Client: My target is a viral Holliday junction resolvase, an enzyme that cuts four-way DNA junctions. What is the binding site like?

Consultant: It is mostly beta sheet, with an exposed strand near the N-terminus and a neighbouring patch of hydrophobic and acidic side chains.

Client: Here is the target: MIKASISISVRGVPPASKGSYRAVWGCGRSGGRVTRLIPMDAKERPWRQLIASTIRYRGTKPLIGRDCRVMMDEVYYLRRPSSVSYEQRQEPTVKPDIDKLQRALHDALTDSRLIADDSIITTVKATKMYVDSMDDTGVEAVITWESNK

And my starting nanobody: QVQLQESGGGLVQAGGSLTLSCAVSGLAVGRYDLGWFRQAPGKEREFVAAIVGRYGFPYYTDSVKGRFTISRDNAKNTVFLQMNSLKPEDTAVYYCAAVRAVGIIDIDKAEEYDYWGQGTQVTVSS

Here is the predicted structure of the unmutated complex.
């Protein structure tokens, strides 16, 4: 039985998940980006694509196959709003919901063929936290897997 | 210039404890994956533990899990390996290693790590 681990570190802006709003499909034109298209697809798709491209796995079969179980440790770095001091809110107890952040990451793992399917993830510890600079936003994760044999 | 310097090795009785230190200059440990590897005579270098990413996720090989604790002090730019309940099979030269925490890294593969210390000998007598 083989146990292995990889780390993933992607800089960028994890999108706010908008499961509670209506997604209006359309191409925004002038000005105010990210307005009418508050759809999770519009923001999530670029972020999800960035994560998947960072992985850059190109095998014909998933690296981590269906006969494995996967454990995940994840941290999401979100920008502290300039209007919110540490004393006002130490941790991001606001949107985006952590499960929406996880869906983007986990979908990117399957998109990239790093894992065969999300169903083999049996354990997840996830944290979201503030950072003070847009340069430091992103996601870090450690993926550990073992074969079931 | 990046330098990693291990210290804290020595001779200890089985069941004893040691703390290894890896003092780092030339890089900020908080932006790197830092690992401990060990090599017994005649054997391949093997992964022991790592502290991963800016968050500092600790990861251990199975044979040391529960006995060893990796930690990091960003202010001192130092990584530690607390080794408890030492066994004769823990006898090896222990190396500190570092790689920048960007992209995708095979945590337990020595070839992933760019910077290496000189090693410190740990000998556990029965």
């Amino acid at each position: 039985m083989i146990k292995a681990s990889i780390s993933i570190s992607v800089r960028g802006v994890p999108p706010a998940s908008k499961g509670s709003y209506r997604a209006v499909w359309g191409c925004g034109r002038s000005g105010g980006r990210v307005t009418r298209l508050i759809p999770m697809d519009a923001k999530e798709r670029p972020w999800r694509q960035l994560i998947a491209s960072t992985i850059r796995y190109r095998g014909t079969k998933p690296l981590i196959g269906r006969d494995c179980r996967v454990m995940m440790d994840e941290v999401y770095y979100l920008r502290r709003p300039s209007s919110v001091s540490y004393e006002q809110r130490q941790e991001p107890t606001v949107k985006p919901d952590i499960d929406k952040l996880q869906r983007a990451l986990h979908d990117a793992l399957t998109d990239s063929r790093l894992i065969a399917d999300d169903s083999i993830i049996t354990t997840v510890k996830a944290t979201k936290m503030y950072v003070d600079s847009m340069d430091d936003t992103g996601v870090e994760a450690v993926i550990t897997w073992e074969s079931n044999k | 210039q990046v330098q990693l310097q291990e210290s804290g090795g020595g001779l200890v009785q089985a069941g004893g404890s040691l703390t290894l230190s890896c003092a780092v200059s030339g890089l900020a440990v908080g932006r790197y994956d830092l690992g401990w590897f060990r090599q017994a005579p005649g054997k391949e270098r093997e992964f022991v533990a790592a502290i991963v990413g800016r968050y500092g996720f600790p990861y251990y090989t199975d044979s040391v899990k529960g006995r060893f604790t990796i930690s990091r002090d960003n202010a001192k730019n130092t990584v530690f390996l607390q080794m408890n309940s030492l066994k004769p099979e823990d006898t090896a030269v222990y190396y500190c290693a570092a790689v920048r925490a960007v992209g995708i890294i095979d945590i337990d593969k020595a070839e992933e790590y760019d910077y290496w210390g000189q090693g410190t000998q740990v000998t556990v007598s029965s």

Consultant: Residues are numbered sequentially along each chain, without an antibody scheme. The structures are computer models, and every effect on binding is predicted from them rather than measured. Each candidate mutates the nanobody and is compared with the best design so far.

Client: What about leucine in place of Ile104, in CDR3?

Consultant: The predicted effect is neutral. Leucine keeps isoleucine's contacts with target Ile6 and Leu114 and adds Ile55, so this hydrophobic spot seems to accept either shape. Ile104 stays.

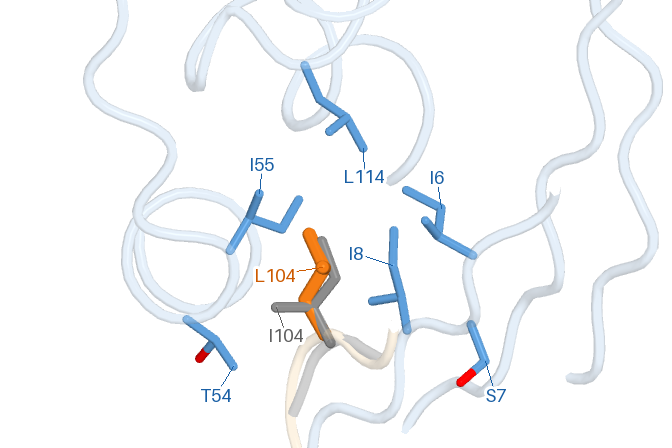
Leucine in place of Ile104 near target Ile6, Ile55 and Leu114, with the old side chain gray, the new orange and the target blue. These views use one predicted model apiece and draw its polar contacts as dashes; some don't hold up in repeat predictions, and the text doesn't count them.

Client: Proline in place of Arg54 in CDR2, with asparagine in place of Ile107 in CDR3?

Consultant: The predicted effect is strongly negative, and no reliable binding arrangement emerges. Arg54 normally forms salt bridges with target Asp136 and Glu140, while Ile107 lies against target Ser5, Ile6, Ser7 and Val142. Proline lacks both charge and a backbone NH, and asparagine is polar, so either could be responsible.

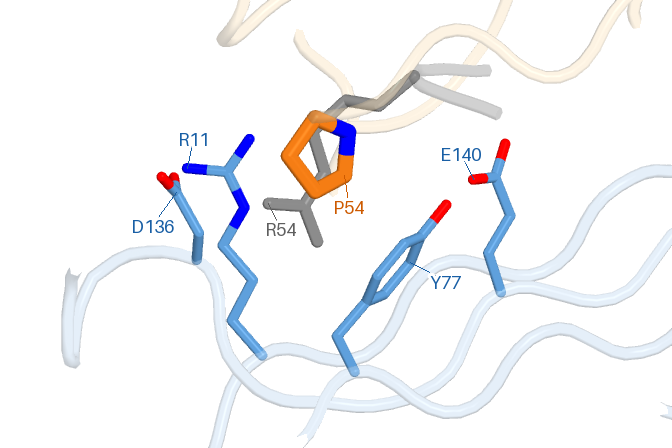
Proline in place of Arg54, with target Arg11, Tyr77, Asp136 and Glu140.

Client: Lysine in place of Ile104?

Consultant: This has a neutral predicted effect. Lysine loses target Leu114 but touches Ile6 and Ile55, its hydrocarbon stem perhaps standing in for isoleucine. It is not adopted.

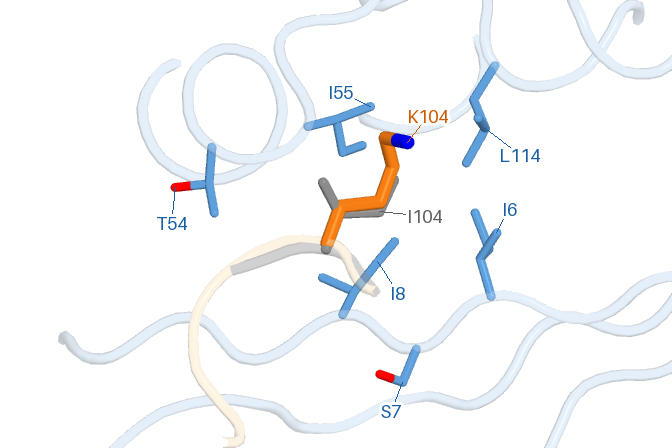
Lysine in place of Ile104, near target Ile6, Ile55 and Leu114.

Client: Asparagine in place of Asp33, in CDR1?

Consultant: The predicted effect is positive, making this the best design so far. Both side chains hydrogen-bond to target Ser7, and binder Arg54 loses its packing against Glu140, so the contacts don't explain the gain. Perhaps a neutral amide is easier to bury than a charge.

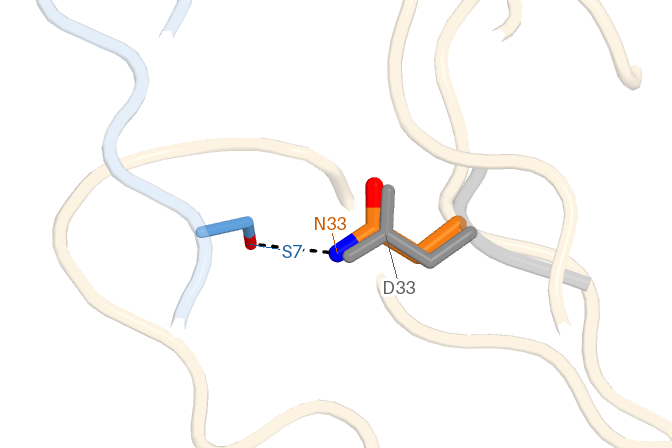
Asparagine in place of Asp33, beside target Ser7.

Client: Asparagine in place of Ile105, in CDR3?

Consultant: It is neutral in predicted effect, so Ile105 remains. Either residue pairs with target Ser7 backbone to backbone, which probably makes the side chain secondary.

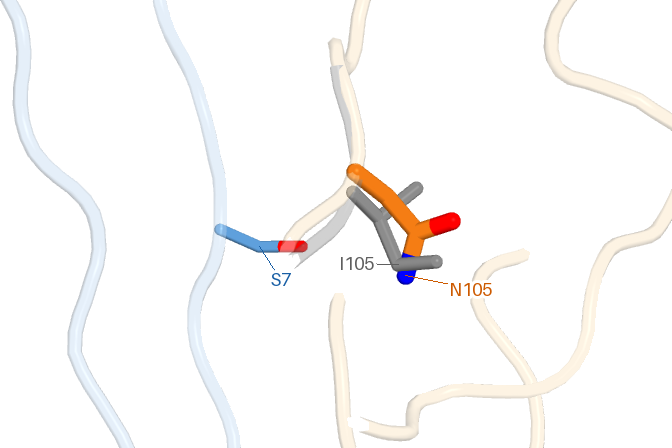
Asparagine in place of Ile105, beside target Ser7.

Client: Leucine in place of Tyr59 in CDR2, plus alanine in place of Val102 in CDR3?

Consultant: Together their predicted effect is positive, and both carry forward. Tyrosine rests on target Ser5, whereas leucine meets Val142, a plausible hydrophobic match. Position 102 only grazes target Ser9 either way. The gain comes despite losing the Asn33 bond to target Ser7 and the Ile107 contact with Val142, and neither mutation can be credited alone.

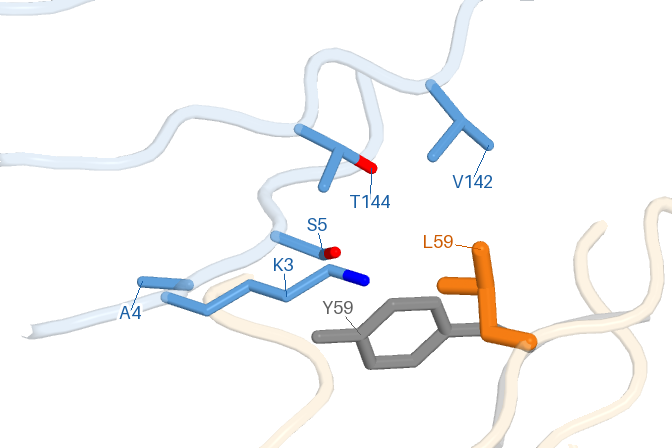
Leucine in place of Tyr59, near target Ser5 and Val142.

Client: Tryptophan in place of Asn33?

Consultant: Here the predicted effect is sharply negative. Asparagine now hardly reaches target Ser7, while tryptophan presses against Ser7, Ile8 and Ser9. Its bulk may displace CDR2, since binder Val52 leaves target Val142, and Arg54 and Tyr55 lose bonds to target Glu140.

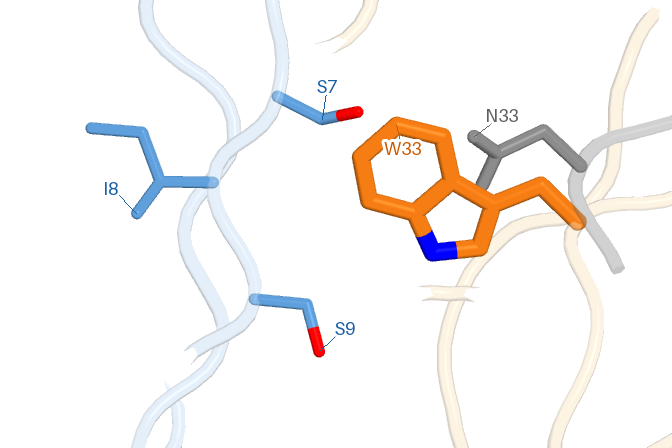
Tryptophan in place of Asn33, with target Ser7, Ile8 and Ser9.

Client: Aspartate in place of Asn33, and phenylalanine in place of Leu59?

Consultant: The pair has a large negative predicted effect. Aspartate regains the bond to target Ser7, and phenylalanine touches Ser5 as well as Val142. However, binder Phe57 loses target Glu140, and framework Asp62 loses its salt bridge to target Lys3. Undoing the helpful mutation at 33 probably contributes, though the ring may too.

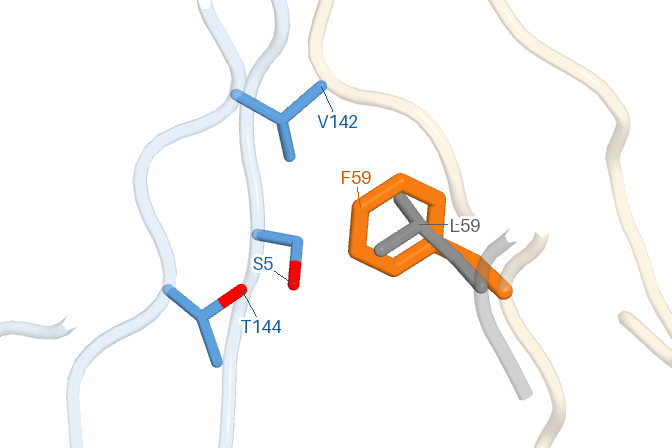
Phenylalanine in place of Leu59, near target Ser5 and Val142.

Client: Arginine in place of Phe57, in CDR2?

Consultant: The predicted effect is negative. Phenylalanine covers target Asp73, Glu74, Val75, Glu140 and Val142. Arginine keeps only Asp73 and Val142, and binder Arg54 loses its salt bridge to Glu140. A new salt bridge to Asp73 apparently cannot replace that broad coverage.

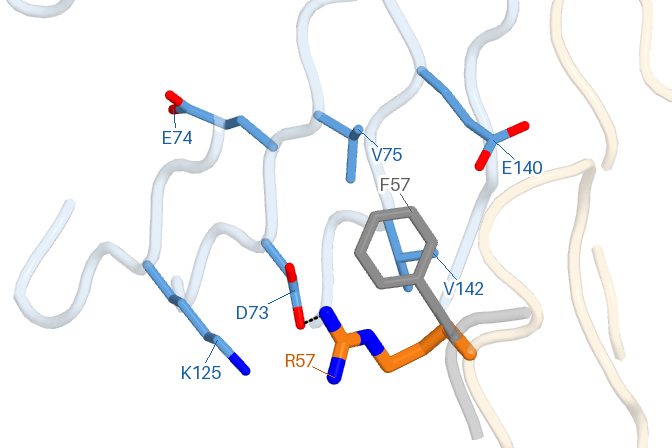
Arginine in place of Phe57, near target Asp73, Val75, Glu140 and Val142.

Client: Arginine in place of Phe57 again, with asparagine in place of Ala101 in CDR3?

Consultant: That also gives a negative predicted effect. Where alanine just brushes target Ser9, asparagine hydrogen-bonds to Ser7, Ser9 and Glu140. But Arg57 again covers less surface, and binder Arg54 loses bonds to target Asp136 and Glu140. The added polar contacts don't rescue it.

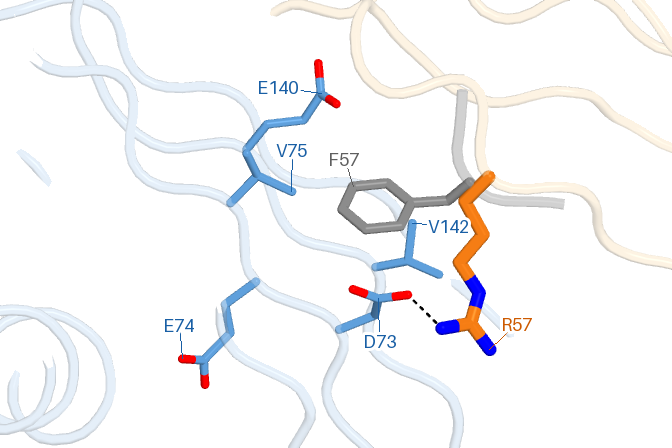
Arginine in place of Phe57, with target Asp73, Glu74, Val75, Glu140 and Val142.

Client: Asparagine in place of Asp106, in CDR3?

Consultant: The predicted effect is negligible. Both residues lean on target Ile6, so the charge seems unimportant here. Asp106 stays.

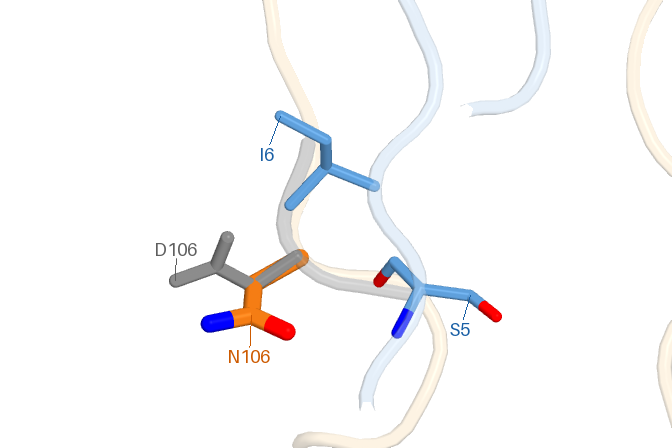
Asparagine in place of Asp106, near target Ser5 and Ile6.

Client: And tyrosine in place of Asp106?

Consultant: Its predicted effect is neutral, and it is not kept. The ring holds target Ile6 and reaches Leu63. Binder Asn33 regains its bond to Ser7, while Arg54 loses its salt bridge to Glu140, so gains and losses may cancel.

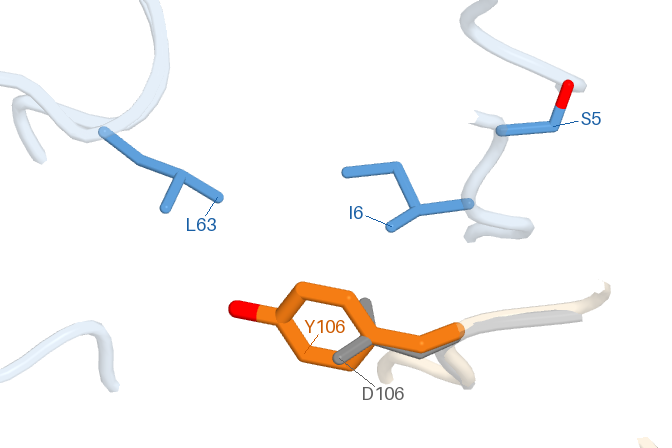
Tyrosine in place of Asp106, with target Ser5, Ile6 and Leu63.

Client: Tryptophan in place of Phe57, with asparagine in place of Asp108 in CDR3?

Consultant: The predicted effect is positive, so this becomes the best design so far. Tryptophan retains phenylalanine's contacts and adds target Ala141, and binder Arg54 settles against Glu140 again. Asn108 hydrogen-bonds to the backbone of target Ser5, which aspartate only skims. A wider ring and a new hydrogen-bond donor could each help, but their shares are unknown.

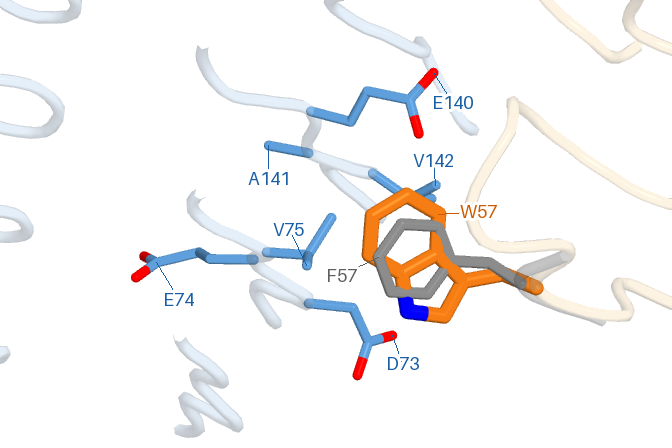
Tryptophan in place of Phe57, with target Asp73, Val75, Glu140, Ala141 and Val142.

Client: Arginine in place of Tyr55 in CDR2, and phenylalanine in place of Ile107?

Consultant: Their predicted effect is heavily negative. Arginine preserves tyrosine's backbone bonds and its contact with target Val75, but loses Met129 and brings positive charge near target Lys125. Phenylalanine shifts from target Ser7 to Ser5 and Ile6, losing the backbone pairing with Ser5. Either disruption could matter.

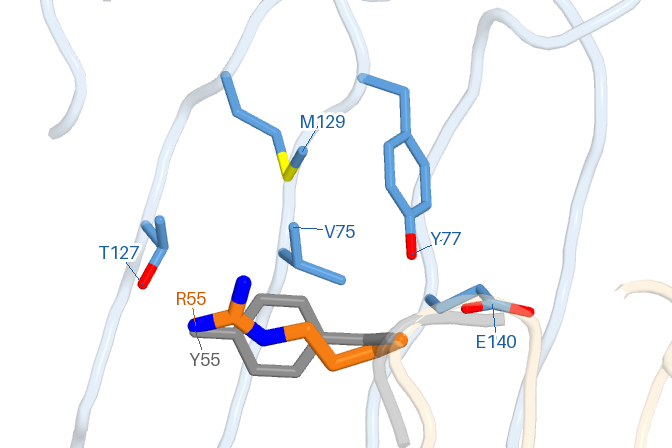
Arginine in place of Tyr55, near target Val75, Tyr77, Met129 and Glu140.

Client: Leucine in place of Tyr55, with isoleucine in place of Gly103 in CDR3?

Consultant: A negative effect is predicted. Leucine keeps target Val75 but gives up Met129 and the backbone bonds to Tyr77 and Glu140. Isoleucine touches target Thr54 but forfeits glycine's backbone pairing with Ser9. These greasy contacts seem poor substitutes for the lost bonds, though the blame can't be divided.

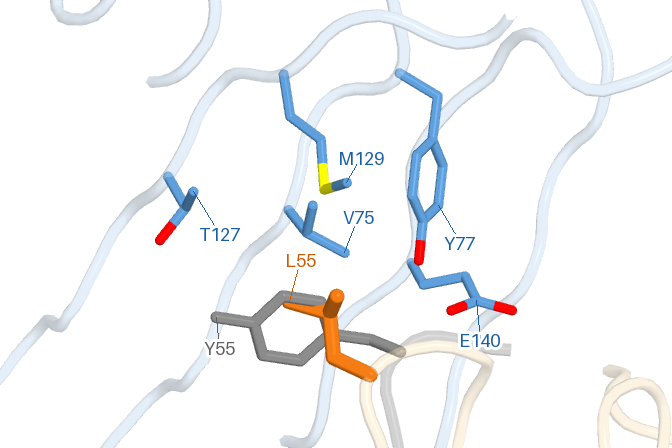
Leucine in place of Tyr55, near target Val75, Tyr77, Met129 and Glu140.

Client: Arginine in place of Asn33, and serine in place of Asn108?

Consultant: The predicted effect is markedly negative. Arginine hydrogen-bonds to target Ser7, which asparagine scarcely reaches, but binder Val52, Arg54 and Tyr55 lose contacts with target Val142 or Glu140, much as with Trp33. Serine loses the bond to target Ser5 and finds no lasting partner. Crowding and that lost bond may both count.

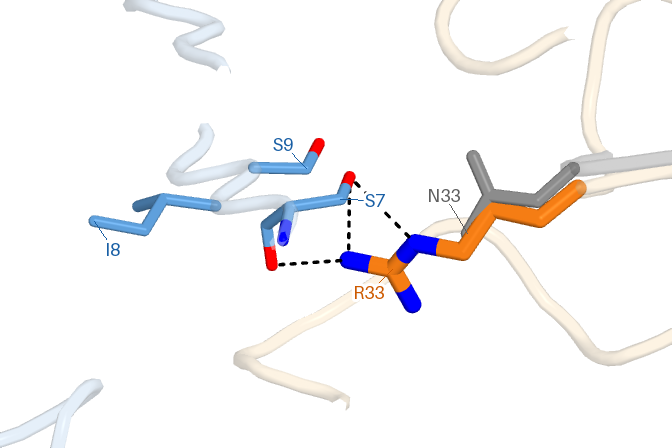
Arginine in place of Asn33, with target Ser7, Ile8 and Ser9.

Client: Histidine in place of Asn33, with tyrosine in place of Trp57?

Consultant: This candidate's predicted effect is strongly negative. Histidine gains a bond to target Ser7, but tyrosine keeps only Asp73 and Val142 of tryptophan's footprint. Binder Arg54 and Asn108 also lose their bonds to the target's backbone. Bulk at 33 and reduced coverage at 57 are both plausible causes.

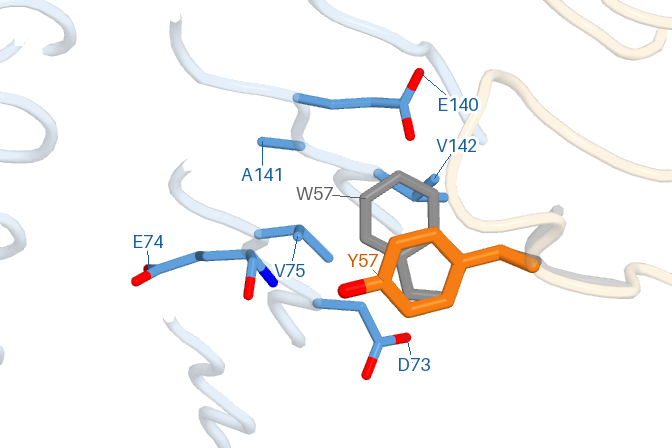
Tyrosine in place of Trp57, near target Asp73, Val75, Glu140 and Val142.

Client: Which design is best overall?

Consultant: The one carrying Asn33, Trp57, Leu59, Ala102 and Asn108. Its predicted effect relative to the start is strongly positive, and its interface is modelled with confidence.

Its sequence: QVQLQESGGGLVQAGGSLTLSCAVSGLAVGRYNLGWFRQAPGKEREFVAAIVGRYGWPLYTDSVKGRFTISRDNAKNTVFLQMNSLKPEDTAVYYCAAVRAAGIIDINKAEEYDYWGQGTQVTVSS

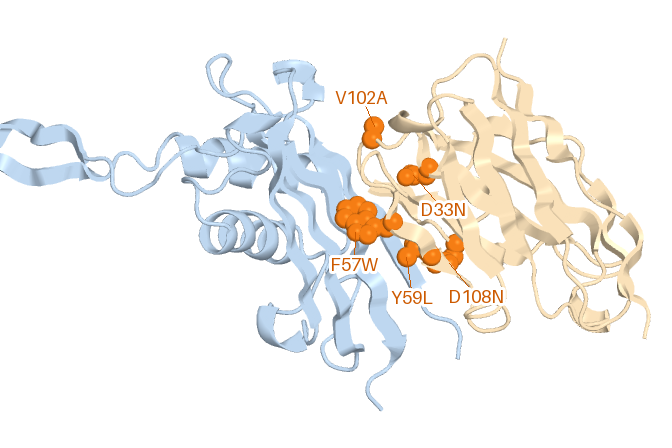
The final complex, with the target pale blue, the binder pale orange and side chains differing from the start as orange spheres.

Client: What does this target want from a binder?

Consultant: The predictions favor a CDR3 whose backbone, at Gly103, Ile105 and Ile107, pairs with target Ser9, Ser7 and Ser5, with Asn108 adding a bond. Positions 104 to 106 tolerate the substitutions tried.

In CDR2, they favor Arg54 against target Asp136 and Glu140, Tyr55 over Val75 and Met129, a broad aromatic at 57, and hydrophobic Val52 and Leu59 on Val142. Several of these preferences rest on paired mutations, so they are tentative. Position 33 fares best small and neutral.

They disfavor bulk at 33, arginine at 57, and mutations that gain a local contact at the expense of backbone pairing or CDR2's hold on the sheet.